Q: The target is the peptidoglycan-associated lipoprotein from Kangiellaceae, possibly one domain of it. The binder is a 70-residue minibinder. How does the starting design sit on its target?
Target: MKRSVQLLLALTAALTLAACSTTKPEEEQVDTSAQDAAAQAEAEALARQRAAEEAERQRIAALLENNVVYFDFDDDSIRSEYVELLEAHAKYIQSSGKSVVLEGHADERGTPEYNLALGERRAKSVAQLMRTYGVSDSSIEVISFGEEAPANPAHNEEAWQENRRVEIKYQ
Starting binder: GRIIRILRQLRFRIETLRRLRRIIRAMRRRLRNSPNLSEEERRKYRRVIRRRQRRARIQVIIIIILIRLL

Co-folded model of the target and the binder:
């Protein structure tokens, strides 16, 4: 048997196999079905991503509407319930480039000098937490009112709780 | 003793004076840098600044007296 005849038969068989695989409905079905399924899956993933992003934006917007942090008597520690709120404000400061003023307050019990210091410590606690989330010192101004600007001037525990606060004010 | 009590009071008064001055400066910056402040808020800031300036002057007088007692 001559080697040239074997080589020619091998080439013919290879071409036949290639031709079969390129003309079958499987190739067109796979190309069309896979393209449609992939396009649909991509569209659904994008829609879920956009919905999740919008829900997160709405959640953050709701958090940012709250601009007051309350404190316990004679305390400058931030309650855990305000951590998410302050993180939201911190991220907003960084993304917007805005500056914030933190206004510290105390209730009326104690001396004016003591309450001035306490209000400042409360505002500084909020500032420090914002700095741990990456807010620059140049973006934060601390002011203390002490007891001199009550939200509620009444002389009872409900009023005093309303006065033990830090207000977040944008400039 | 007496000297220790005077030094302790002196430290307290100096820290109070420094805090008052720091807060007055911050409040003045807010007045300059915040065009959106209402006139009511501006009046509140000015009133508090004036009161704190008076307190700061009192602290200076007390500090001088304490130094003379040393």
């Amino acid at each position: 048997m001559k080697r040239s005849v074997q080589l020619l038969l091998a080439l013919t068989a290879a071409l036949t196999l290639a031709a079969c695989s390129t003309t079958k409905p499987e190739e067109e079905q796979v190309d069309t079905s896979a393209q449609d399924a992939a396009a649909q899956a991509e569209a659904e993933a994008l829609a879920r991503q956009r919905a999740a992003e919008e829900a997160e934006r709405q959640r953050i917007a709701a958090l940012l509407e709250n601009n007051v942090v309350y404190f316990d008597f004679d305390d400058d520690s931030i309650r855990s319930e305000y951590v998410e709120l302050l993180e939201a404000h911190a991220k907003y400061i960084q993304s917007s480039g805005k500056s914030v003023v933190l206004e510290g307050h105390a209730d009326e019990r104690g001396t004016p000098e003591y309450n001035l210091a306490l209000g400042e410590r409360r505002a500084k606690s909020v500032a420090q937490l914002m700095r741990t989330y990456g807010v620059s010192d140049s973006s934060i101004e601390v002011i203390s009112f002490g007891e001199e600007a009550p939200a509620n001037p009444a002389h009872n525990e409900e009023a005093w709780q309303e006065n033990r606060r830090v207000e977040i004010k944008y400039q | 003793g007496r000297i220790i009590r005077i030094l302790r009071q002196l430290r307290f008064r100096i820290e109070t004076l420094r805090r008052l001055r720091r807060i007055i400066r911050a409040m003045r910056r807010r007045l300059r840098n915040s065009p959106n402040l209402s006139e009511e808020e501006r009046r509140k800031y000015r009133r508090v600044i004036r009161r704190r300036q008076r307190r700061a002057r009192i602290q200076v007088i007390i500090i001088i007296i304490l130094i003379r007692l040393l």

A: In the model, two binder helices lie across one face of the target. Helix 1 runs past target residues Glu113, Leu116, Ala117 and Glu120, then over the strand residues Glu141 and Ile143, and ends near Val101 and Glu103. Helix 2 covers the loop with Phe145 and Glu148 and reaches back to Pro112. Binder arginines face several of the target's glutamates, while Met27, Tyr45 and Val48 gather around Phe145. Structures and binding changes alike are computed here, not measured.

Q: Take Arg19Leu with Ile23Asn, both in helix 1. How does that variant compare with the starting design?

A: It is expected to be a stronger binder, so it becomes the parent. Arg19 touches the target's Leu116, Ala117 and Glu120 and forms a salt bridge with Glu120; Leu19 keeps the touching and loses the charge pair. Ile23 rests on Leu116 and Ser144, whereas the side chain of Asn23 hydrogen-bonds to the backbone of Ser144. A polar side chain probably suits that exposed backbone better, though the two mutations are not separated.

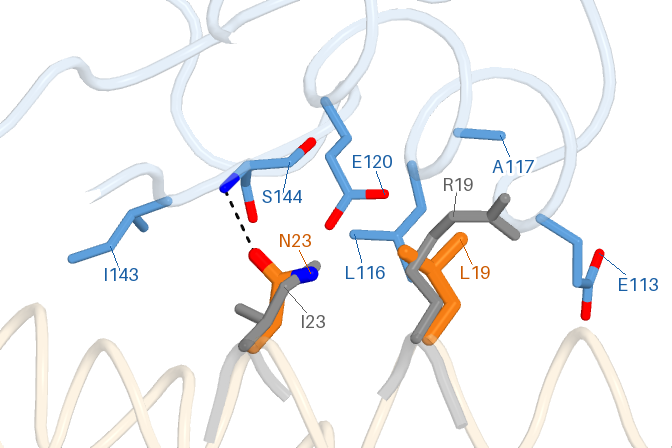
Arg19Leu and Ile23Asn beside target residues Leu116, Ala117, Glu120 and Ser144, with the old side chains in gray, the new ones in orange and the target in blue. Here and below, any dashes link polar atoms that lie close in one sampled model; some don't hold up in repeat predictions, and the text doesn't count them.

Q: Next, Met27Tyr and Arg30Ile, further along helix 1. What do they do to the new parent?

A: This variant is expected to be a much weaker binder, and the parent stays. Tyr27 still lies against the target's Ile143 and Phe145, as Met27 does. Ile30 still touches Val101 and Ile143, and adds Glu141. The losses are around them: Asn23 no longer rests on Ser144, Ala26 leaves Ile143, and Glu41 gives up its salt bridge with the target's Lys169. Perhaps the bulkier Tyr27 disturbs its neighbors, but the contacts cannot say which mutation does the harm.

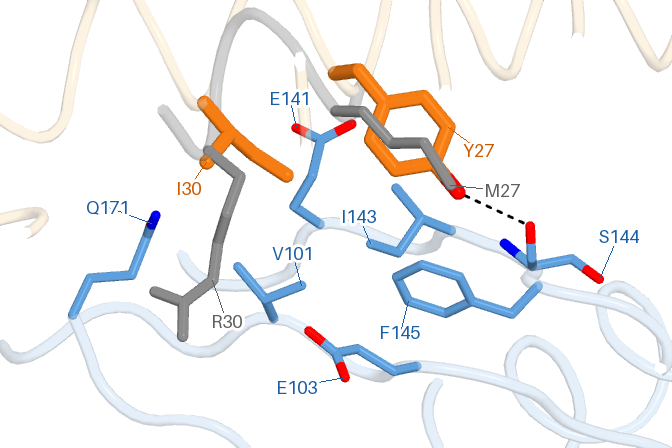
Met27Tyr and Arg30Ile near target residues Val101, Glu141, Ile143 and Phe145.

Q: And Asn23Thr together with Asn33Thr, the second at the end of helix 1?

A: A weaker binder is expected, so the parent is kept. Asn23 holds the backbone of the target's Ser144 through a hydrogen bond; Thr23 only grazes Ser144 and Leu116. Asn33 has little to lose, since it merely brushes Gln171. Arg30 gains a salt bridge with Glu103, but Ser34 loses its hydrogen bond to Gln171. The likeliest reason is that the smaller threonine does not replace the asparagine's hydrogen bond.

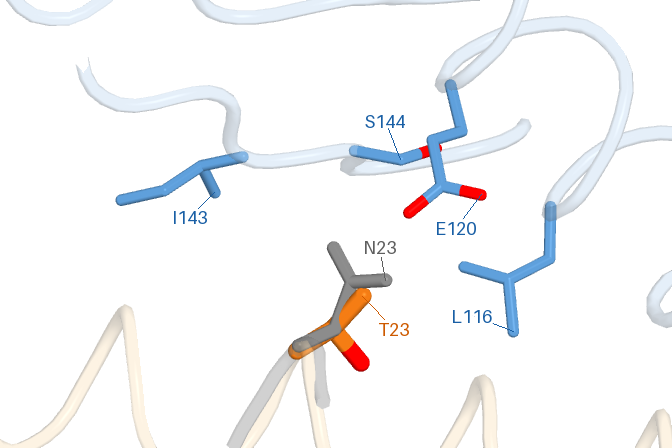
Asn23Thr next to target residues Leu116, Glu120, Ile143 and Ser144.

Q: Consider Ala26Val in the middle of helix 1, paired with Arg51Met in helix 2.

A: Binding is predicted to be about level with the parent, which is not replaced. Val26 touches the target's Glu141 and Ile143 just as Ala26 does. Arg51 makes a salt bridge with Glu148, and Met51 hardly reaches that residue. Meanwhile Lys44 picks up a salt bridge with Glu103, which may offset the lost charge pair.

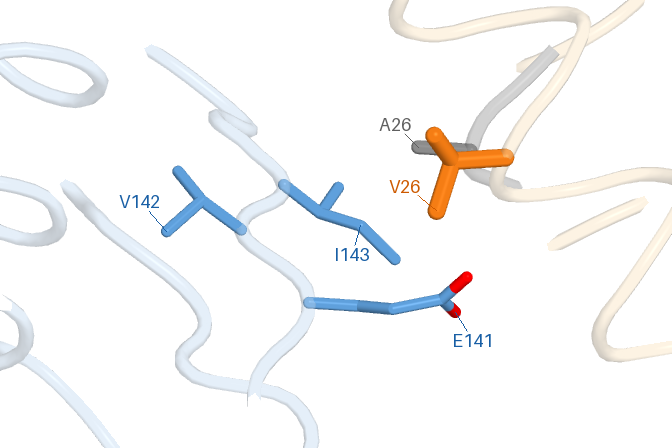
Ala26Val facing target residues Glu141, Val142 and Ile143.

Q: What about Ala26Gly with Arg29Lys, both in helix 1?

A: The parent survives again, as this variant is expected to be a weaker binder. Ala26 sits against the target's Glu141 and Ile143, while Gly26 has only a faint touch on Ile143. Lys29 keeps the salt bridge that Arg29 makes with Glu141. Tyr45, across in helix 2, also loses contact with Ile143. Glycine has no side chain to fill the space, which probably matters more than swapping one positive charge for another.

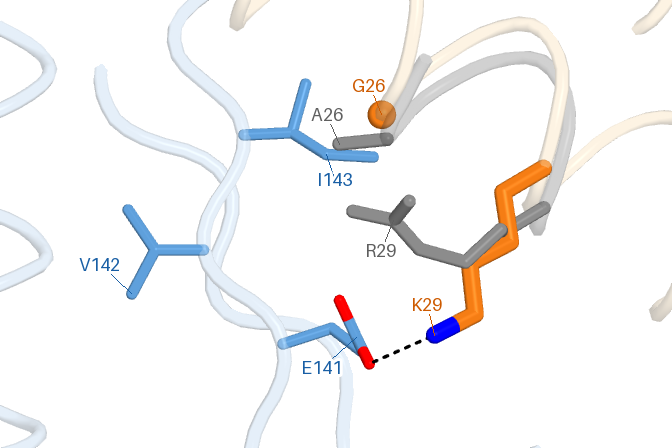
Ala26Gly and Arg29Lys at target residues Glu141, Val142 and Ile143.

Q: Now Asn23Ser in helix 1 and Lys44Arg in helix 2.

A: This one, too, is expected to be a weaker binder than the parent, which stays in place. Ser23 loses the hydrogen bond to the backbone of the target's Ser144 and scarcely touches that residue. Arg44 gives up Lys44's contact with Phe145 and ends near the positively charged Lys169. Serine is shorter than asparagine, so it may not reach the backbone, but the change at position 44 could contribute as well.

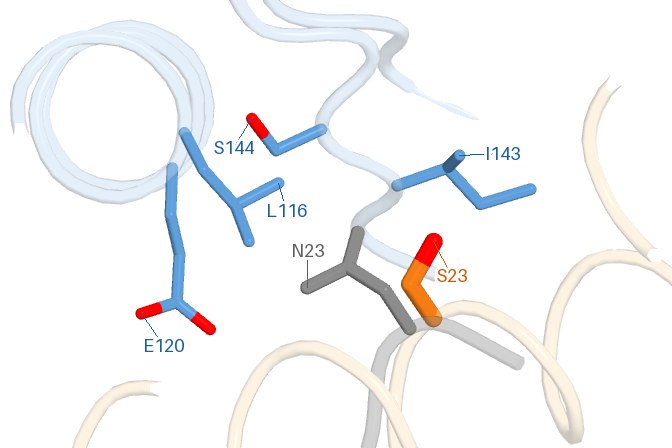
Asn23Ser near target residues Leu116, Glu120, Ile143 and Ser144.

Q: Leu19Glu in helix 1 comes with Arg55Phe in helix 2. What is predicted?

A: Little or no change, so the parent is retained. Glu19 still touches the target's Leu116, Ala117 and Glu120, though it now sits close to Glu120's like charge. Phe55 trades Arg55's salt bridge with Glu148 for contact with Glu113, and keeps Pro112. Asn23 gains a hydrogen bond to Glu120, and Arg30 gains one to the backbone of Tyr170. These gains may balance the unfavorable charge at position 19.

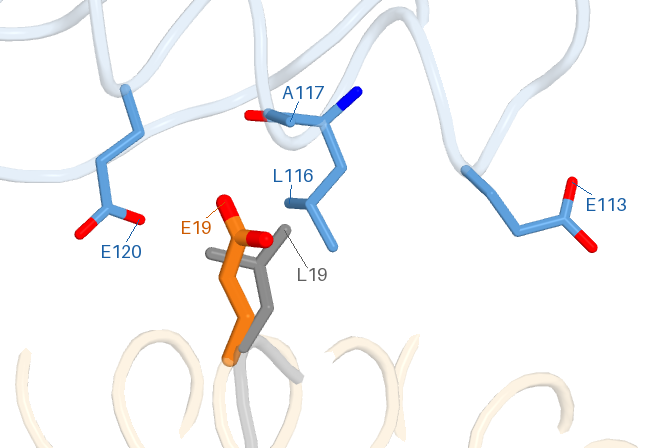
Leu19Glu beside target residues Glu113, Leu116, Ala117 and Glu120.

Q: The same position again: Leu19Val, with Arg22Leu one turn further on.

A: Predicted binding drops sharply; this is expected to be a much weaker binder, and the parent stands. Val19 keeps the target's Leu116 and Glu120 but no longer touches Ala117. Arg22 makes a salt bridge with Glu120, despite having Lys124's like charge close by, and Leu22 makes no lasting contact at all. Losing a positive charge beside a glutamate is a plausible reason, although the shorter side chain at 19 may share the blame.

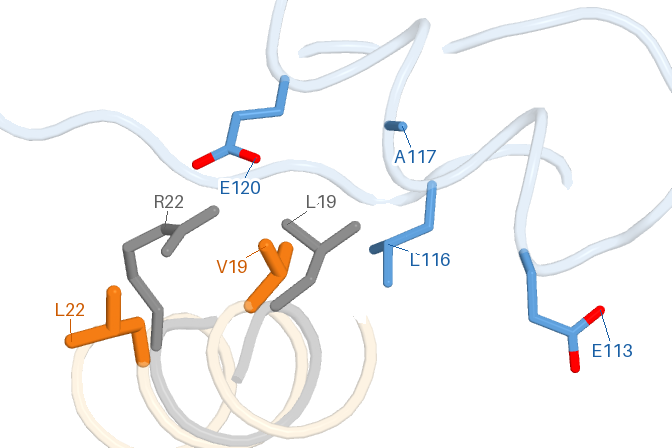
Leu19Val and Arg22Leu near target residues Leu116, Ala117 and Glu120.

Q: How does Arg29Lys in helix 1 fare alongside Val48Met in helix 2?

A: It is expected to bind about as well as the parent, which remains. Lys29 keeps the salt bridge with the target's Glu141. Met48 still covers Phe145, as Val48 does, and reaches Glu148 too. On the other side, Tyr45 loses Ile143 and Arg52 loses a hydrogen bond to the backbone of Phe145. Both replacements preserve the character of the original side chain, charged in one case and hydrophobic in the other, which fits a level result.

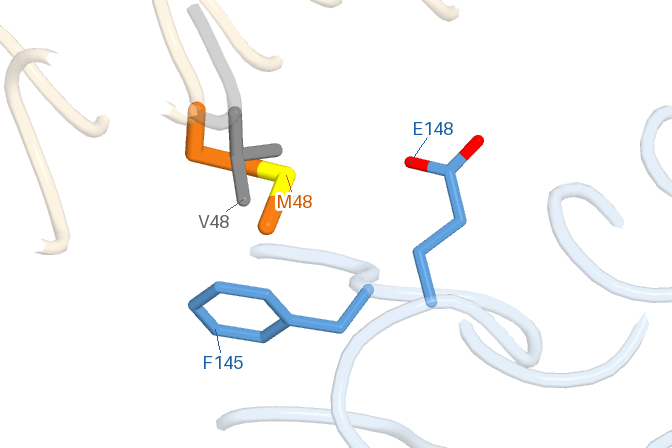
Val48Met against target residues Phe145 and Glu148.

Q: Two helix 2 arginines change next: Arg52Gln and Arg55Met.

A: A stronger binder is expected, and this variant becomes the parent. Both arginines form salt bridges with the target's Glu148, and both bridges go. Gln52 keeps a hydrogen bond to the backbone of Ser144, and Met55 lies against Pro112 and Glu113. Lys44 gains a salt bridge with Glu103, while Tyr45 loses its contact with Ile143. Arg51 still pairs with Glu148, so the two lost charges may have been partly redundant. The gain belongs to the pair, not to either mutation alone.

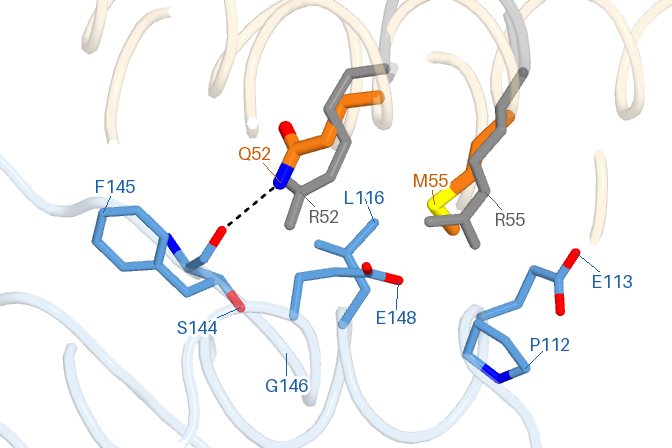
Arg52Gln and Arg55Met near target residues Pro112, Glu113, Ser144 and Glu148.

Q: Against this new parent, what happens with Asn23Lys in helix 1 and Val48Met in helix 2?

A: This is expected to be a much weaker binder, and the parent is unchanged. Asn23 holds the backbone of the target's Ser144 and Val48 covers Phe145, but the model does not place the variant reliably, so its new contacts cannot be read. Val48Met came with level binding in an earlier pair, which points suspicion toward Lys23 without proving it.

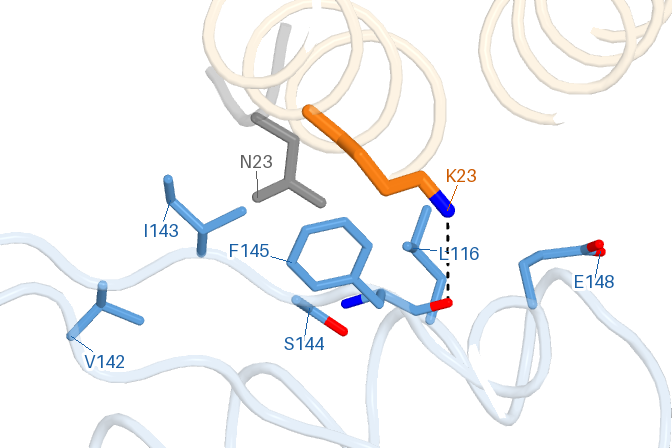
Asn23Lys in the region of target residues Leu116, Glu120's neighbor strand residue Ile143, and Ser144.

Q: Then Arg30His near the end of helix 1, with Arg51Gln in helix 2?

A: Predicted binding is essentially unchanged, and the parent is kept. His30 still touches the target's Val101, and adds contact and a hydrogen bond with Gln171. Gln51 stays against Glu148 but loses Arg51's salt bridge. Lys44 newly touches Ala149, and Tyr45 regains Ile143. The new polar contact at Gln171 may make up for the missing charge pair.

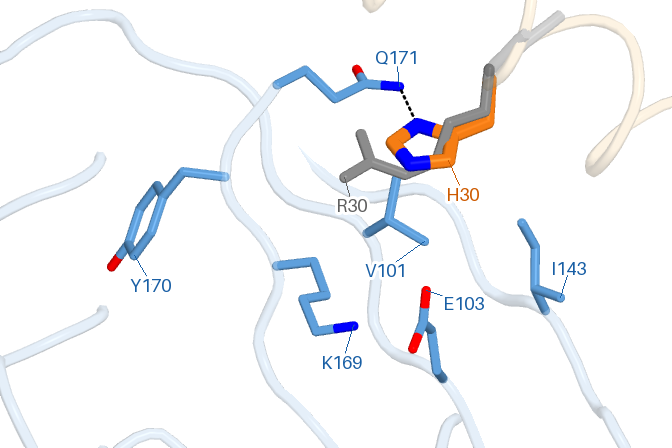
Arg30His close to target residues Val101, Glu103 and Gln171.

Q: Met27Trp in helix 1 is joined by Lys44Leu in helix 2. What follows?

A: The variant is expected to be a weaker binder, leaving the parent in place. Trp27 touches more than Met27 does, adding the target's Ser144 and Phe145 to Ile143. Leu44 keeps Phe145 but cannot form Lys44's salt bridge with Glu103. That lost charge pair is a reasonable explanation, even though the nearby like charge of Lys169 no longer matters. The large tryptophan may also fit poorly.

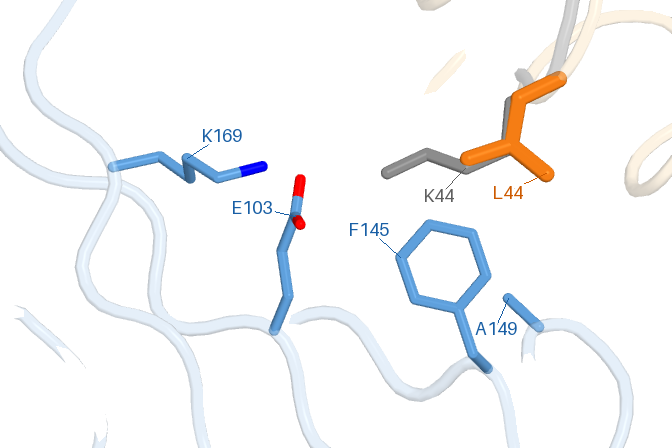
Lys44Leu among target residues Glu103, Phe145, Ala149 and Lys169.

Q: What of Asn23Tyr in helix 1 with Glu41Asp in helix 2?

A: Here as well a weaker binder is expected, and the parent holds. Tyr23 spreads over the target's Leu116, Glu120, Ile143 and Ser144 and hydrogen-bonds to Glu120, but the bond to Ser144's backbone is gone. Asp41 keeps the salt bridge with Lys169. Arg30 gains bonds to Glu103 and to the backbone of Tyr170, yet Ala26 loses Glu141. More contact apparently does not make up for what asparagine does here.

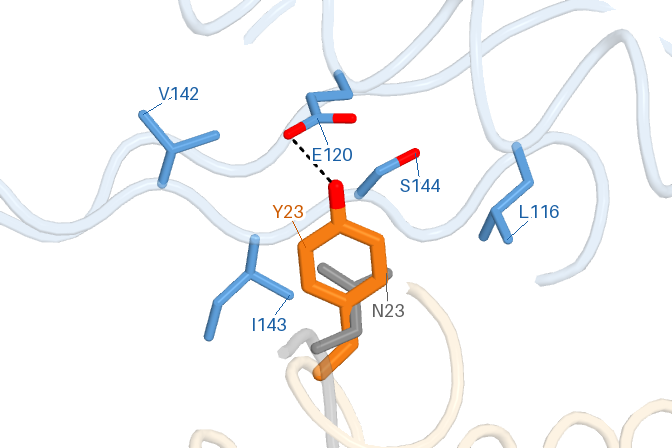
Asn23Tyr over target residues Leu116, Glu120, Ile143 and Ser144.

Q: Met27Tyr returns, this time with Arg51His in helix 2.

A: It is expected to be a much weaker binder, so the parent stays. On paper Tyr27 does well: it touches the target's Ile143 and Phe145 and hydrogen-bonds to the backbone of Ser144. His51 swaps Arg51's salt bridge with Glu148 for a hydrogen bond. Gln52, however, loses its own bond to Ser144's backbone. These contacts do not account for so large a drop.

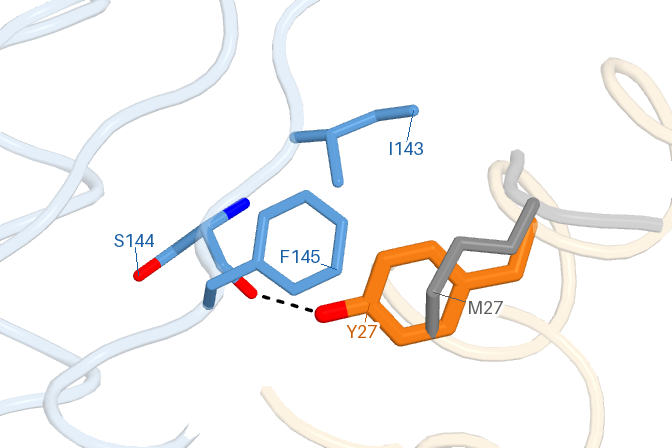
Met27Tyr near target residues Ile143, Ser144 and Phe145.

Q: Arg28Gln in helix 1 and Ser34Asn in the loop between the helices?

A: No real difference is predicted, and the parent is not replaced. Neither Arg28 nor Gln28 makes lasting contact with the target. Ser34 hydrogen-bonds to the target's Gln171, and Asn34 just skims it. That bond at the rim of the interface probably contributes little.

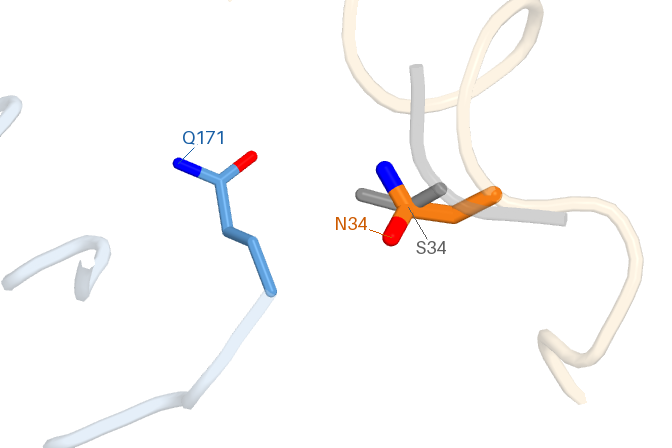
Ser34Asn next to target residue Gln171.

Q: Arg30Ser in helix 1, and Lys44Tyr in helix 2?

A: Expect a weaker binder; the parent remains. Ser30 gives up Arg30's contact with the target's Val101 for a hydrogen bond to Gln171. Tyr44 stays on Phe145, adds Ala149 and hydrogen-bonds to the backbone of Glu148, but it has no charge to pair with Glu103. Losing that salt bridge may outweigh the new contacts, though Ser30 could also be at fault.

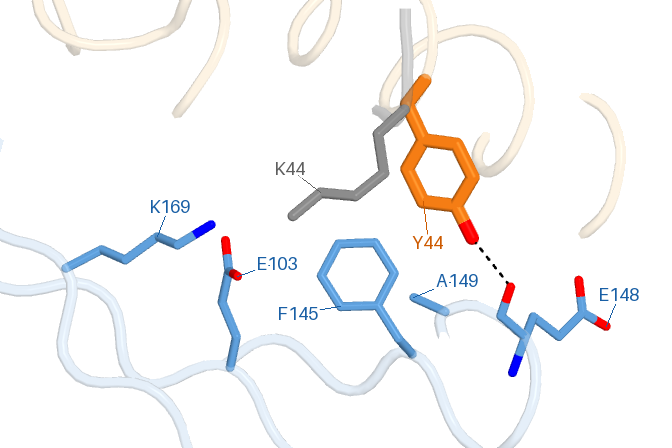
Lys44Tyr among target residues Glu103, Phe145, Glu148 and Ala149.

Q: And Tyr45Gln with Met55Val, both in helix 2?

A: A much weaker binder is expected, and the parent is retained. Tyr45 lies on the target's Phe145 and hydrogen-bonds to Glu103; Gln45 only skirts both. Met55 rests on Pro112 and Glu113, while Val55 barely meets Glu113. Arg30 gains a salt bridge with Glu103, but that does not rescue the variant. Losing an aromatic ring beside Phe145 is a likely cause, with the shorter side chain at 55 a possible second.

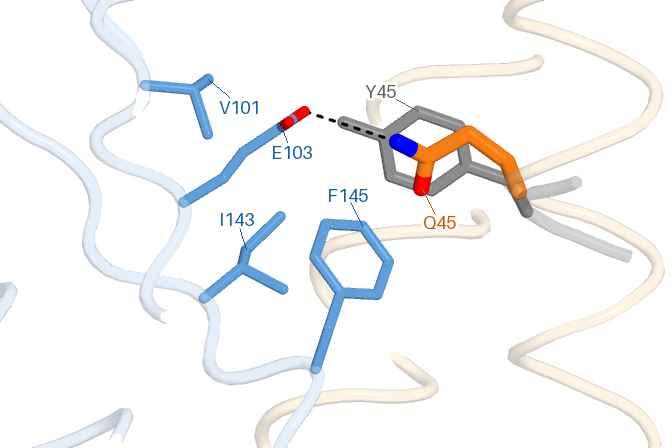
Tyr45Gln close to target residues Glu103, Ile143 and Phe145.

Q: Which design is best overall, and how does it differ from the start?

A: The best is the parent that carries Arg19Leu, Ile23Asn, Arg52Gln and Arg55Met. It is expected to be a much stronger binder than the starting design, and its interface is modelled with confidence.
Final binder: GRIIRILRQLRFRIETLRLLRRNIRAMRRRLRNSPNLSEEERRKYRRVIRRQQRMARIQVIIIIILIRLL

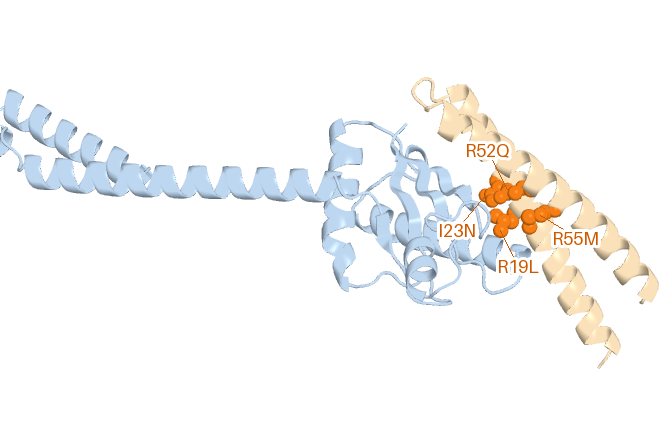
The whole final complex, with the target in pale blue, the binder in pale orange and the side chains that differ from the start as orange spheres.

Q: What, then, does this target want from a binder?

A: The predictions favor a polar side chain of the right shape facing Ser144's backbone. Asparagine at 23 is the clearest case: threonine, serine, lysine and tyrosine there all came in weaker variants, though each had a partner mutation.

Around Phe145 and Ile143, they favor Tyr45, Met27 and a small hydrophobic residue at 26. Alanine and valine both serve at 26, while glycine appears only in a weaker variant. Tyrosine or tryptophan at 27 is best avoided, since extra contact there never came with stronger predicted binding.

Charge seems to count in particular places. Arg22 facing Glu120 and Lys44 facing Glu103 look worth keeping; arginine, leucine and tyrosine at 44 all came in weaker pairs. Glu148 is less demanding, because variants that lost salt bridges to it could hold level or improve. At 30, arginine or histidine is safer than isoleucine or serine.

Beside Pro112 and Glu113, methionine at 55 is favored, and valine is a risk. At 19, leucine suits and glutamate is tolerated, while valine is doubtful. Positions 28, 29 and 34 accept the similar or polar replacements tried. Because mutations came in pairs, most of these lessons are leanings, not proofs.